Student: What is the target, and where is its site?

Tutor: It is a PqqD family protein from a Leptospiraceae bacterium. The site combines an exposed strand with neighbouring helices and loops.

Student: The target sequence is: MNQVMQNKAITPETIFKAGQDVSWREVDGQVVCMHLDNGEYFTLNGAAGVVWRSVLDGKNIHETAEQLKETYGIEAERAATDAQNFVRDLLESGLIEPAA

The starting binder, a nanobody numbered sequentially along its chain, is: QVQLQESGGGLVQAGGSLRLSCAASGRTDSIDAMGWFRQAPGKEREFVATINLYSGLAYYTDSVKGRFTISRDNAKNTVYLQMNSLKPDDTAVYYCAASRSGGFRLRGPDDYDYWGQGTQVTVSS

How do they meet?

Tutor: All structures and binding effects here come from prediction, not laboratory measurement. The binder's CDR2 and adjoining framework run along the target's strand, with backbone hydrogen bonds to Tyr41 and Thr43. CDR3 reaches the target's Glu40 and the helix end around Glu92.

Student: In the first round, how does binding shift with F104P?

Tutor: It shifts upward in the prediction. In CDR3, Phe104 lies against the target's Asp89, Glu92 and Ser93, while proline keeps only Glu92. The binder's Leu57 gains contact with target Asp89 and Leu90, though its Gly56 loses a hydrogen bond to target Asn45. The smaller, stiffer residue may let the binder settle closer. This becomes the working design.

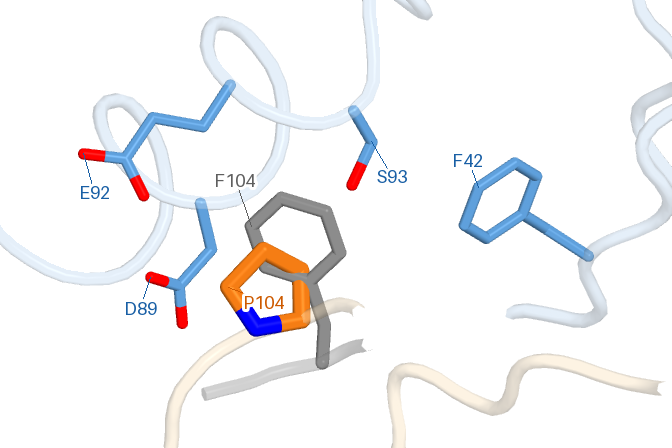
F104P beside the target's Asp89, Glu92 and Ser93, with the old side chain gray, the new one orange and target residues blue. Dashes in these pictures mark polar contacts in a single prediction; only those that persist from model to model count as bonds in the text.

Student: Does G56T with L57P disrupt association?

Tutor: Yes, severely: no reliable complex is predicted. In CDR2, Gly56 had a backbone hydrogen bond with the target's Asn45, and Leu57 nestled against the target's Phe42, Leu44, Asp89 and Leu90. Proline may distort this stretch, but the two effects cannot be separated.

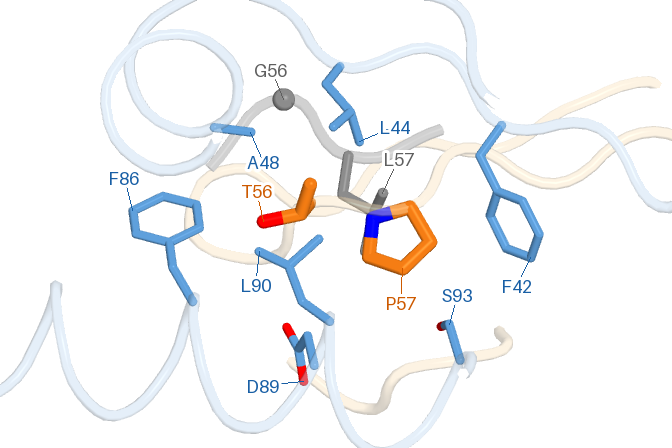
G56T and L57P with the target's Phe42, Leu44, Phe86 and Leu90.

Student: What do Y54W and L57S together do to affinity?

Tutor: They sharply reduce predicted affinity, leaving no dependable pose. The binder's Tyr54 only grazed the target's Ala47 and Phe86. Trading the binder's hydrophobic Leu57 for small, polar serine seems the likelier cause, though tryptophan may contribute.

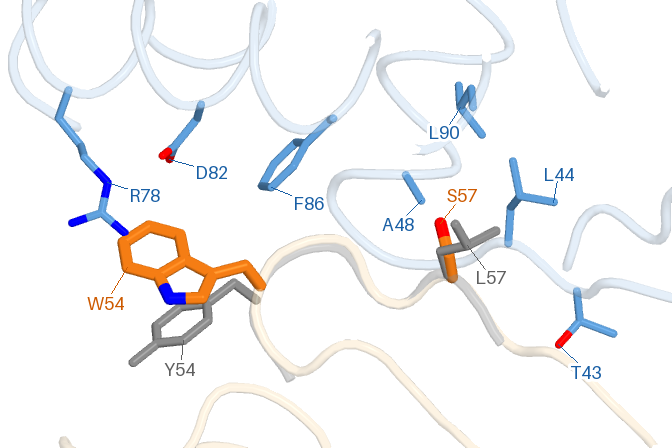
Y54W and L57S laid onto the earlier pose, near the target's Leu44, Arg78, Phe86 and Leu90.

Student: What verdict would you give Y59M?

Tutor: Unfavourable; predicted binding goes down. Tyr59, in CDR2, hydrogen-bonds to the target's Glu40 and rests against both it and Phe42. Methionine keeps only Phe42, and the binder's Tyr60 and Lys65 also lose contacts. Hydrophobic bulk alone apparently cannot replace a ring bearing a hydroxyl.

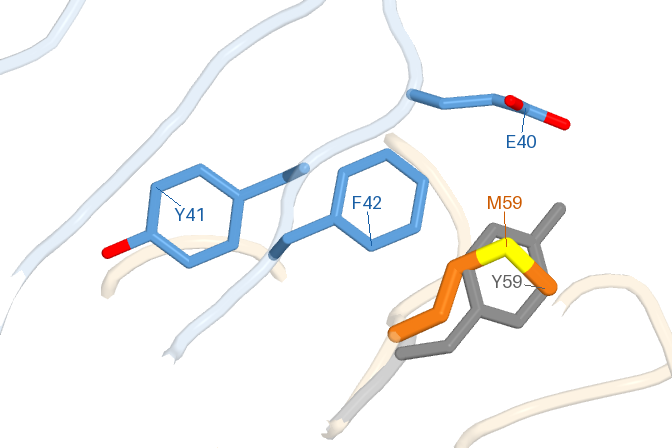
Y59M beside the target's Glu40, Tyr41 and Phe42.

Student: How does binding shift with Y59T?

Tutor: Far downward, by the prediction. Threonine touches the target's Phe42 and hydrogen-bonds to the backbone of its Tyr41, but loses Glu40, probably being too short. The binder's Leu57 also parts from target Leu90, and its Tyr60 from target Phe42.

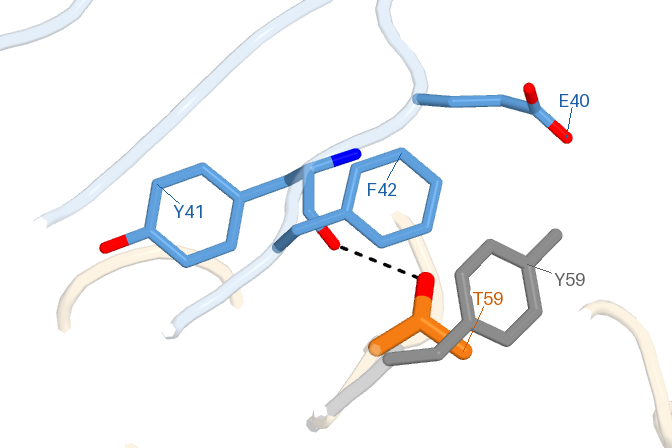
Y59T beside the target's Glu40, Tyr41 and Phe42.

Student: Does L57V with Y59P disrupt association?

Tutor: Yes, predicted association weakens. Of leucine's target partners, valine keeps only Leu44, while proline retains target Phe42 without Glu40. The binder's Asn52 and Ser55 gain hydrogen bonds to target Asp89, which may cushion the loss. We keep the working design.

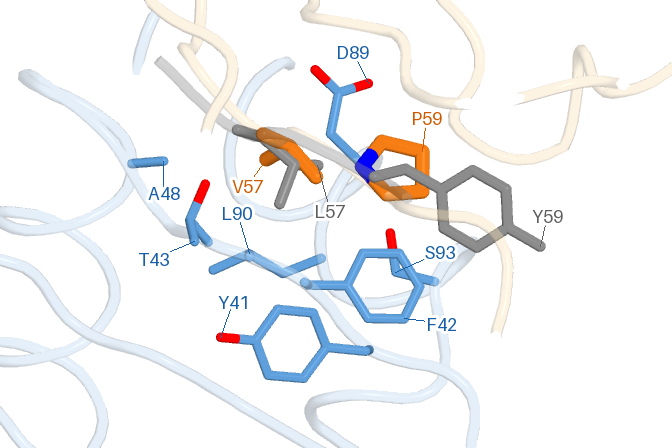
L57V and Y59P near the target's Tyr41, Phe42, Asp89 and Leu90.

Student: What does Y54E do to affinity?

Tutor: It raises predicted affinity. Where tyrosine made only glancing contact, glutamate forms a salt bridge with the target's Arg78 and leans on its Phe86. These gains seem to outweigh having the target's negative Asp82 nearby. Y54E joins the working design.

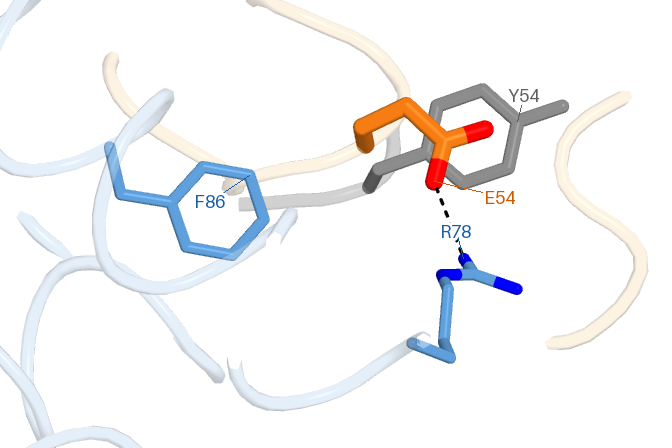
Y54E with the target's Arg78 and Phe86.

Student: What is the verdict on P104H?

Tutor: Unfavourable; computed binding falls. The binder's Pro104 now touches the target's Glu92 and Ser93. Histidine keeps both and adds a hydrogen bond to the Glu92 backbone, but the binder's Tyr59 loses target Glu40, and its Leu57 loses target Asp89. A local gain can apparently unsettle contacts elsewhere.

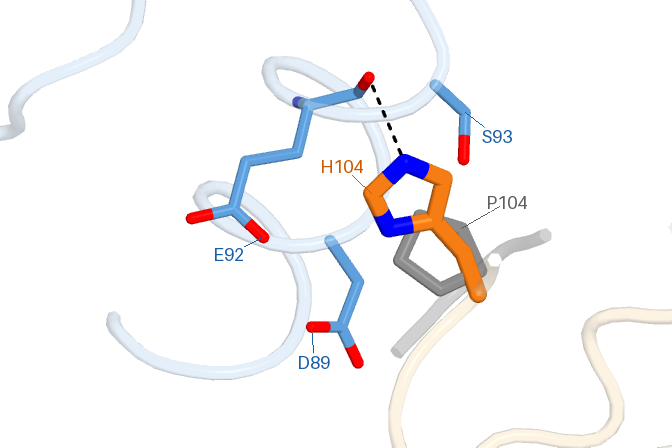
P104H beside the target's Asp89, Glu92 and Ser93.

Student: How does binding shift with R105Y?

Tutor: Steeply downward, with no trustworthy pose predicted. Arg105, in CDR3, forms a salt bridge with the target's Glu40 and hydrogen-bonds to the backbone of its Glu92 and Ser93, linking strand and helix. Tyrosine lacks the charge and the branching set of hydrogen-bond donors that this probably requires.

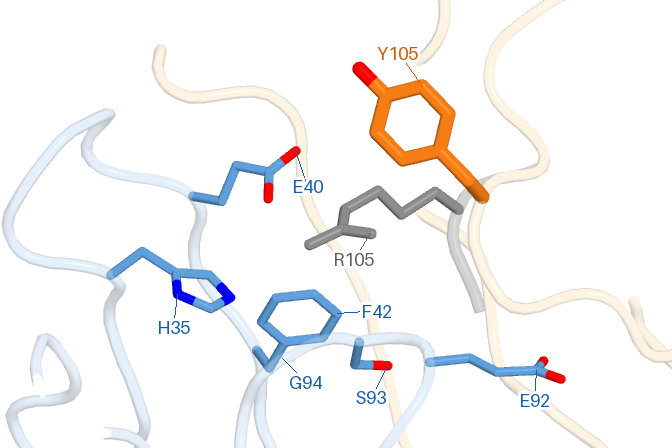
R105Y laid onto the earlier pose, near the target's Glu40, Glu92 and Ser93.

Student: Does Y59D disrupt association?

Tutor: Yes, badly; the prediction finds no settled complex. Aspartate removes the ring lying against the target's Phe42 and puts negative charge near its Glu40, plausibly replacing a hydrogen bond with repulsion.

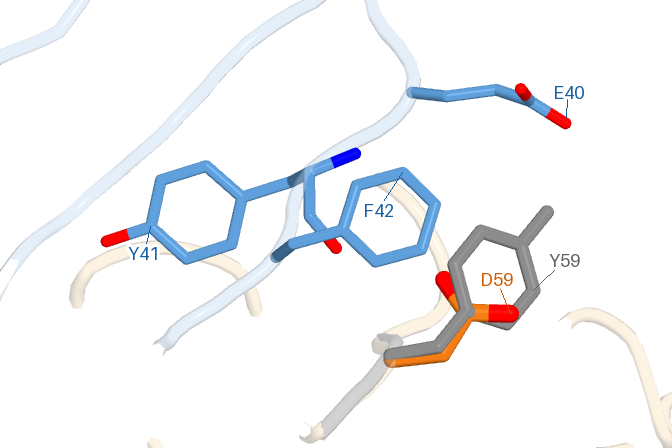
Y59D laid onto the earlier pose, beside the target's Glu40, Tyr41 and Phe42.

Student: What do G56T and G102K do to affinity?

Tutor: They reduce it in the prediction. Threonine hydrogen-bonds to the backbone of the target's Asn45, replacing glycine's backbone-to-backbone bond, while the binder's Ser55 loses its bond to target Ala47. In CDR3, Gly102 brushed the target's Asp89, and lysine finds no lasting partner. Neither substitution can be blamed alone.

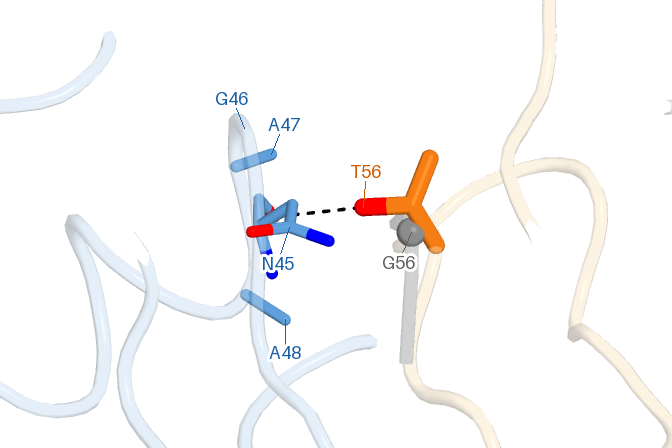
G56T beside the target's Asn45, Gly46, Ala47 and Ala48.

Student: What verdict would you give S55I with G56A?

Tutor: Very unfavourable; no convincing pose is predicted. The binder's Ser55 touched target Phe86 and made backbone hydrogen bonds with target Ala47 and Ala48, at the start of a helix. Branched isoleucine might crowd that spot, or alanine might restrict a turn that glycine permits.

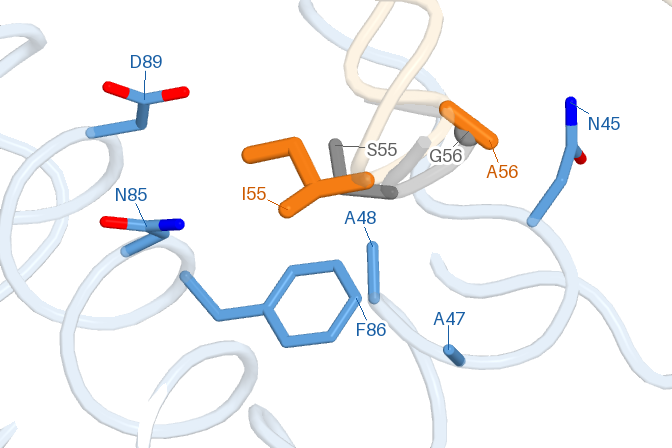
S55I and G56A near the target's Asn45, Ala47, Ala48 and Phe86.

Student: How does binding shift with L57D?

Tutor: Far downward, and the modelled complex becomes unreliable. Aspartate puts a charge where leucine met the target's hydrophobic Phe42, Leu44 and Leu90, close to its acidic Asp89. Burying it there is likely costly.

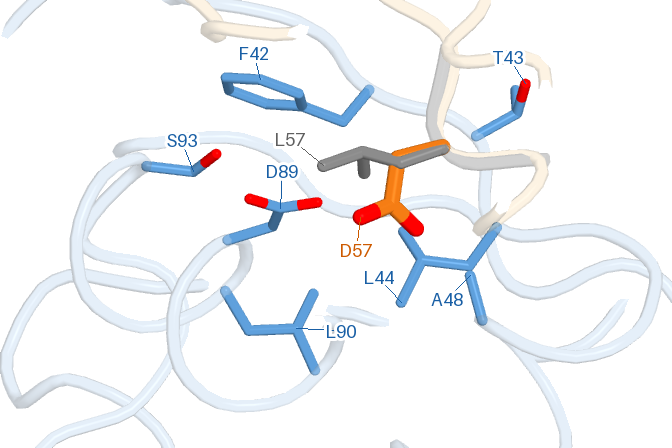
L57D laid onto the earlier pose, among the target's Phe42, Leu44, Asp89 and Leu90.

Student: Does L57Y with Y59H disrupt association?

Tutor: Yes, greatly, with no credible pose predicted. Tyrosine may be too large for leucine's niche beside target Leu44, and histidine may not reach target Glu40 as Tyr59 did. Either could be responsible.

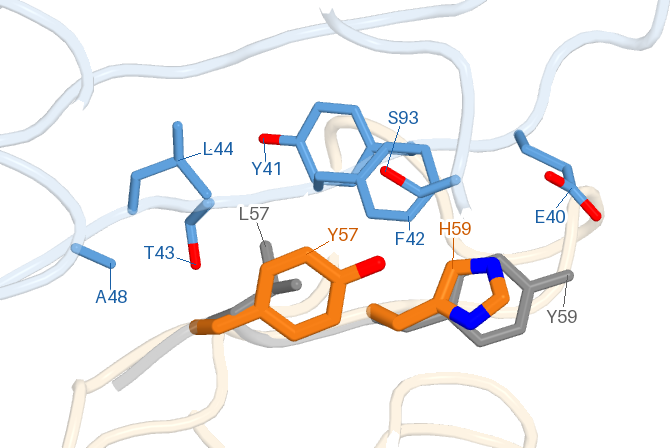
L57Y and Y59H along the target's Glu40, Phe42 and Leu44.

Student: What do S55N and G102R do to affinity?

Tutor: They raise predicted affinity. Asparagine keeps serine's backbone bonds to target Ala47 and Ala48, fits against both as well as Phe86, and adds a hydrogen bond to target Asp89. Arginine turns glycine's faint touch on Asp89 into a salt bridge, although the binder's Gly56 loses its backbone bond with target Asn45. Both suit an acidic partner, so the credit cannot be divided, and both enter the working design.

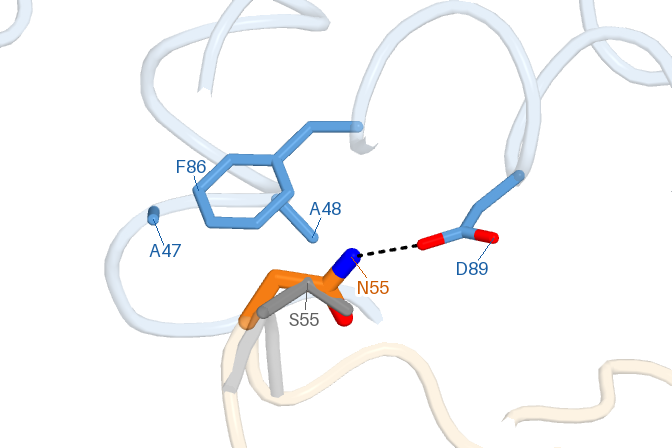
S55N with the target's Ala47, Ala48, Phe86 and Asp89.

Student: What is the verdict on L57A?

Tutor: Strongly unfavourable; the prediction yields no dependable complex. Alanine is nonpolar but probably too short to span the target's Phe42, Leu44 and Leu90 as leucine does, suggesting that size matters here too.

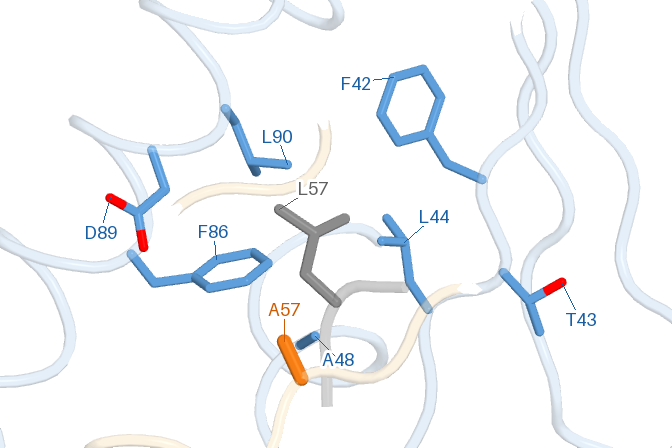
L57A among the target's Phe42, Leu44, Phe86 and Leu90.

Student: How does binding shift with G103V?

Tutor: Far downward in the prediction. The binder's Gly103 skimmed target Glu92, valine makes no steady contact, and the binder's Gly56 regains its bond with target Asn45. These contacts do not explain the drop; perhaps CDR3 needs glycine's flexibility.

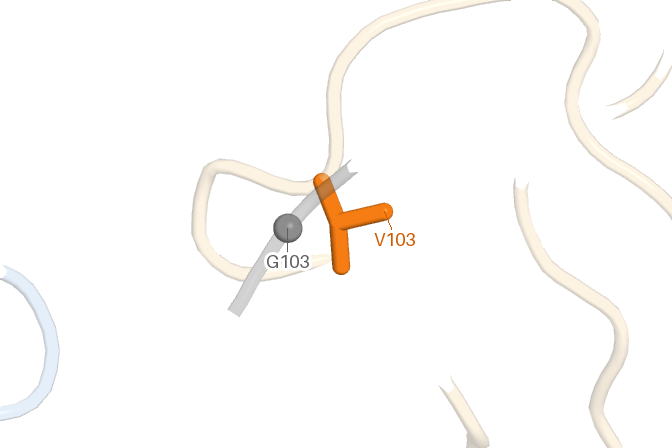
G103V, with no target residue close enough to be drawn.

Student: Does R105F disrupt association?

Tutor: Yes, severely, leaving no reliable modelled pose. Phenylalanine can supply neither arginine's salt bridge to target Glu40 nor its side-chain hydrogen bonds to the target's backbone at Glu92 and Ser93. As with tyrosine, a ring seems no substitute.

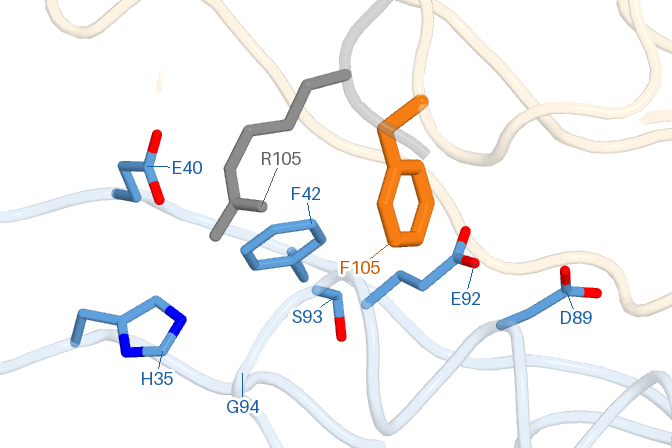
R105F laid onto the earlier pose, near the target's Glu40, Glu92 and Ser93.

Student: Which design is best overall?

Tutor: The one carrying Y54E, S55N, G102R and F104P, predicted to bind far better than the start, with a confidently modelled interface. Its sequence is: QVQLQESGGGLVQAGGSLRLSCAASGRTDSIDAMGWFRQAPGKEREFVATINLENGLAYYTDSVKGRFTISRDNAKNTVYLQMNSLKPDDTAVYYCAASRSRGPRLRGPDDYDYWGQGTQVTVSS

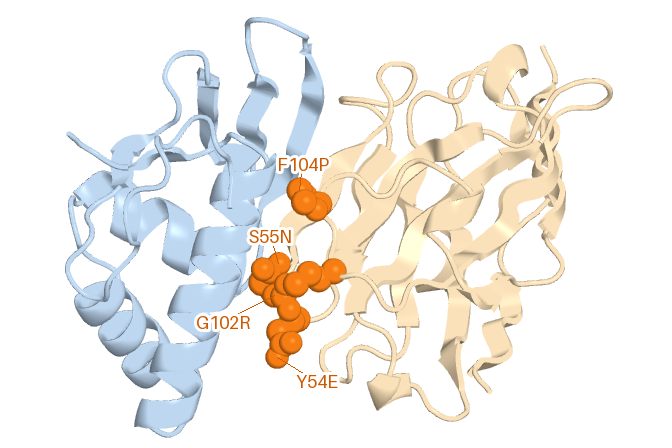
The final complex, with the target pale blue, the binder pale orange and side chains that differ from the start as orange spheres.

Student: So what does this target want from a binder?

Tutor: The predictions favour backbone pairing with the target's strand through the binder's Ala58 and Tyr60, a leucine at binder position 57 filling the hydrophobic patch, and a tyrosine at 59 reaching target Glu40 and Phe42.

They also favour hydrogen-bond donors and positive charge facing the target's acids: the binder's Arg105 and Arg107 at Glu40, and its Asn52, Asn55 and Arg102 at Asp89. Compact proline suits binder position 104. Glutamate suits 54, where it still touches target Phe86, though its salt bridge to Arg78 is absent from the final model.

They argue against shrinking or charging the binder's Leu57, replacing its Tyr59, putting aromatic rings at 105 or adding bulk at Gly103. Gly56 is probably best kept too, although it changes only in paired substitutions.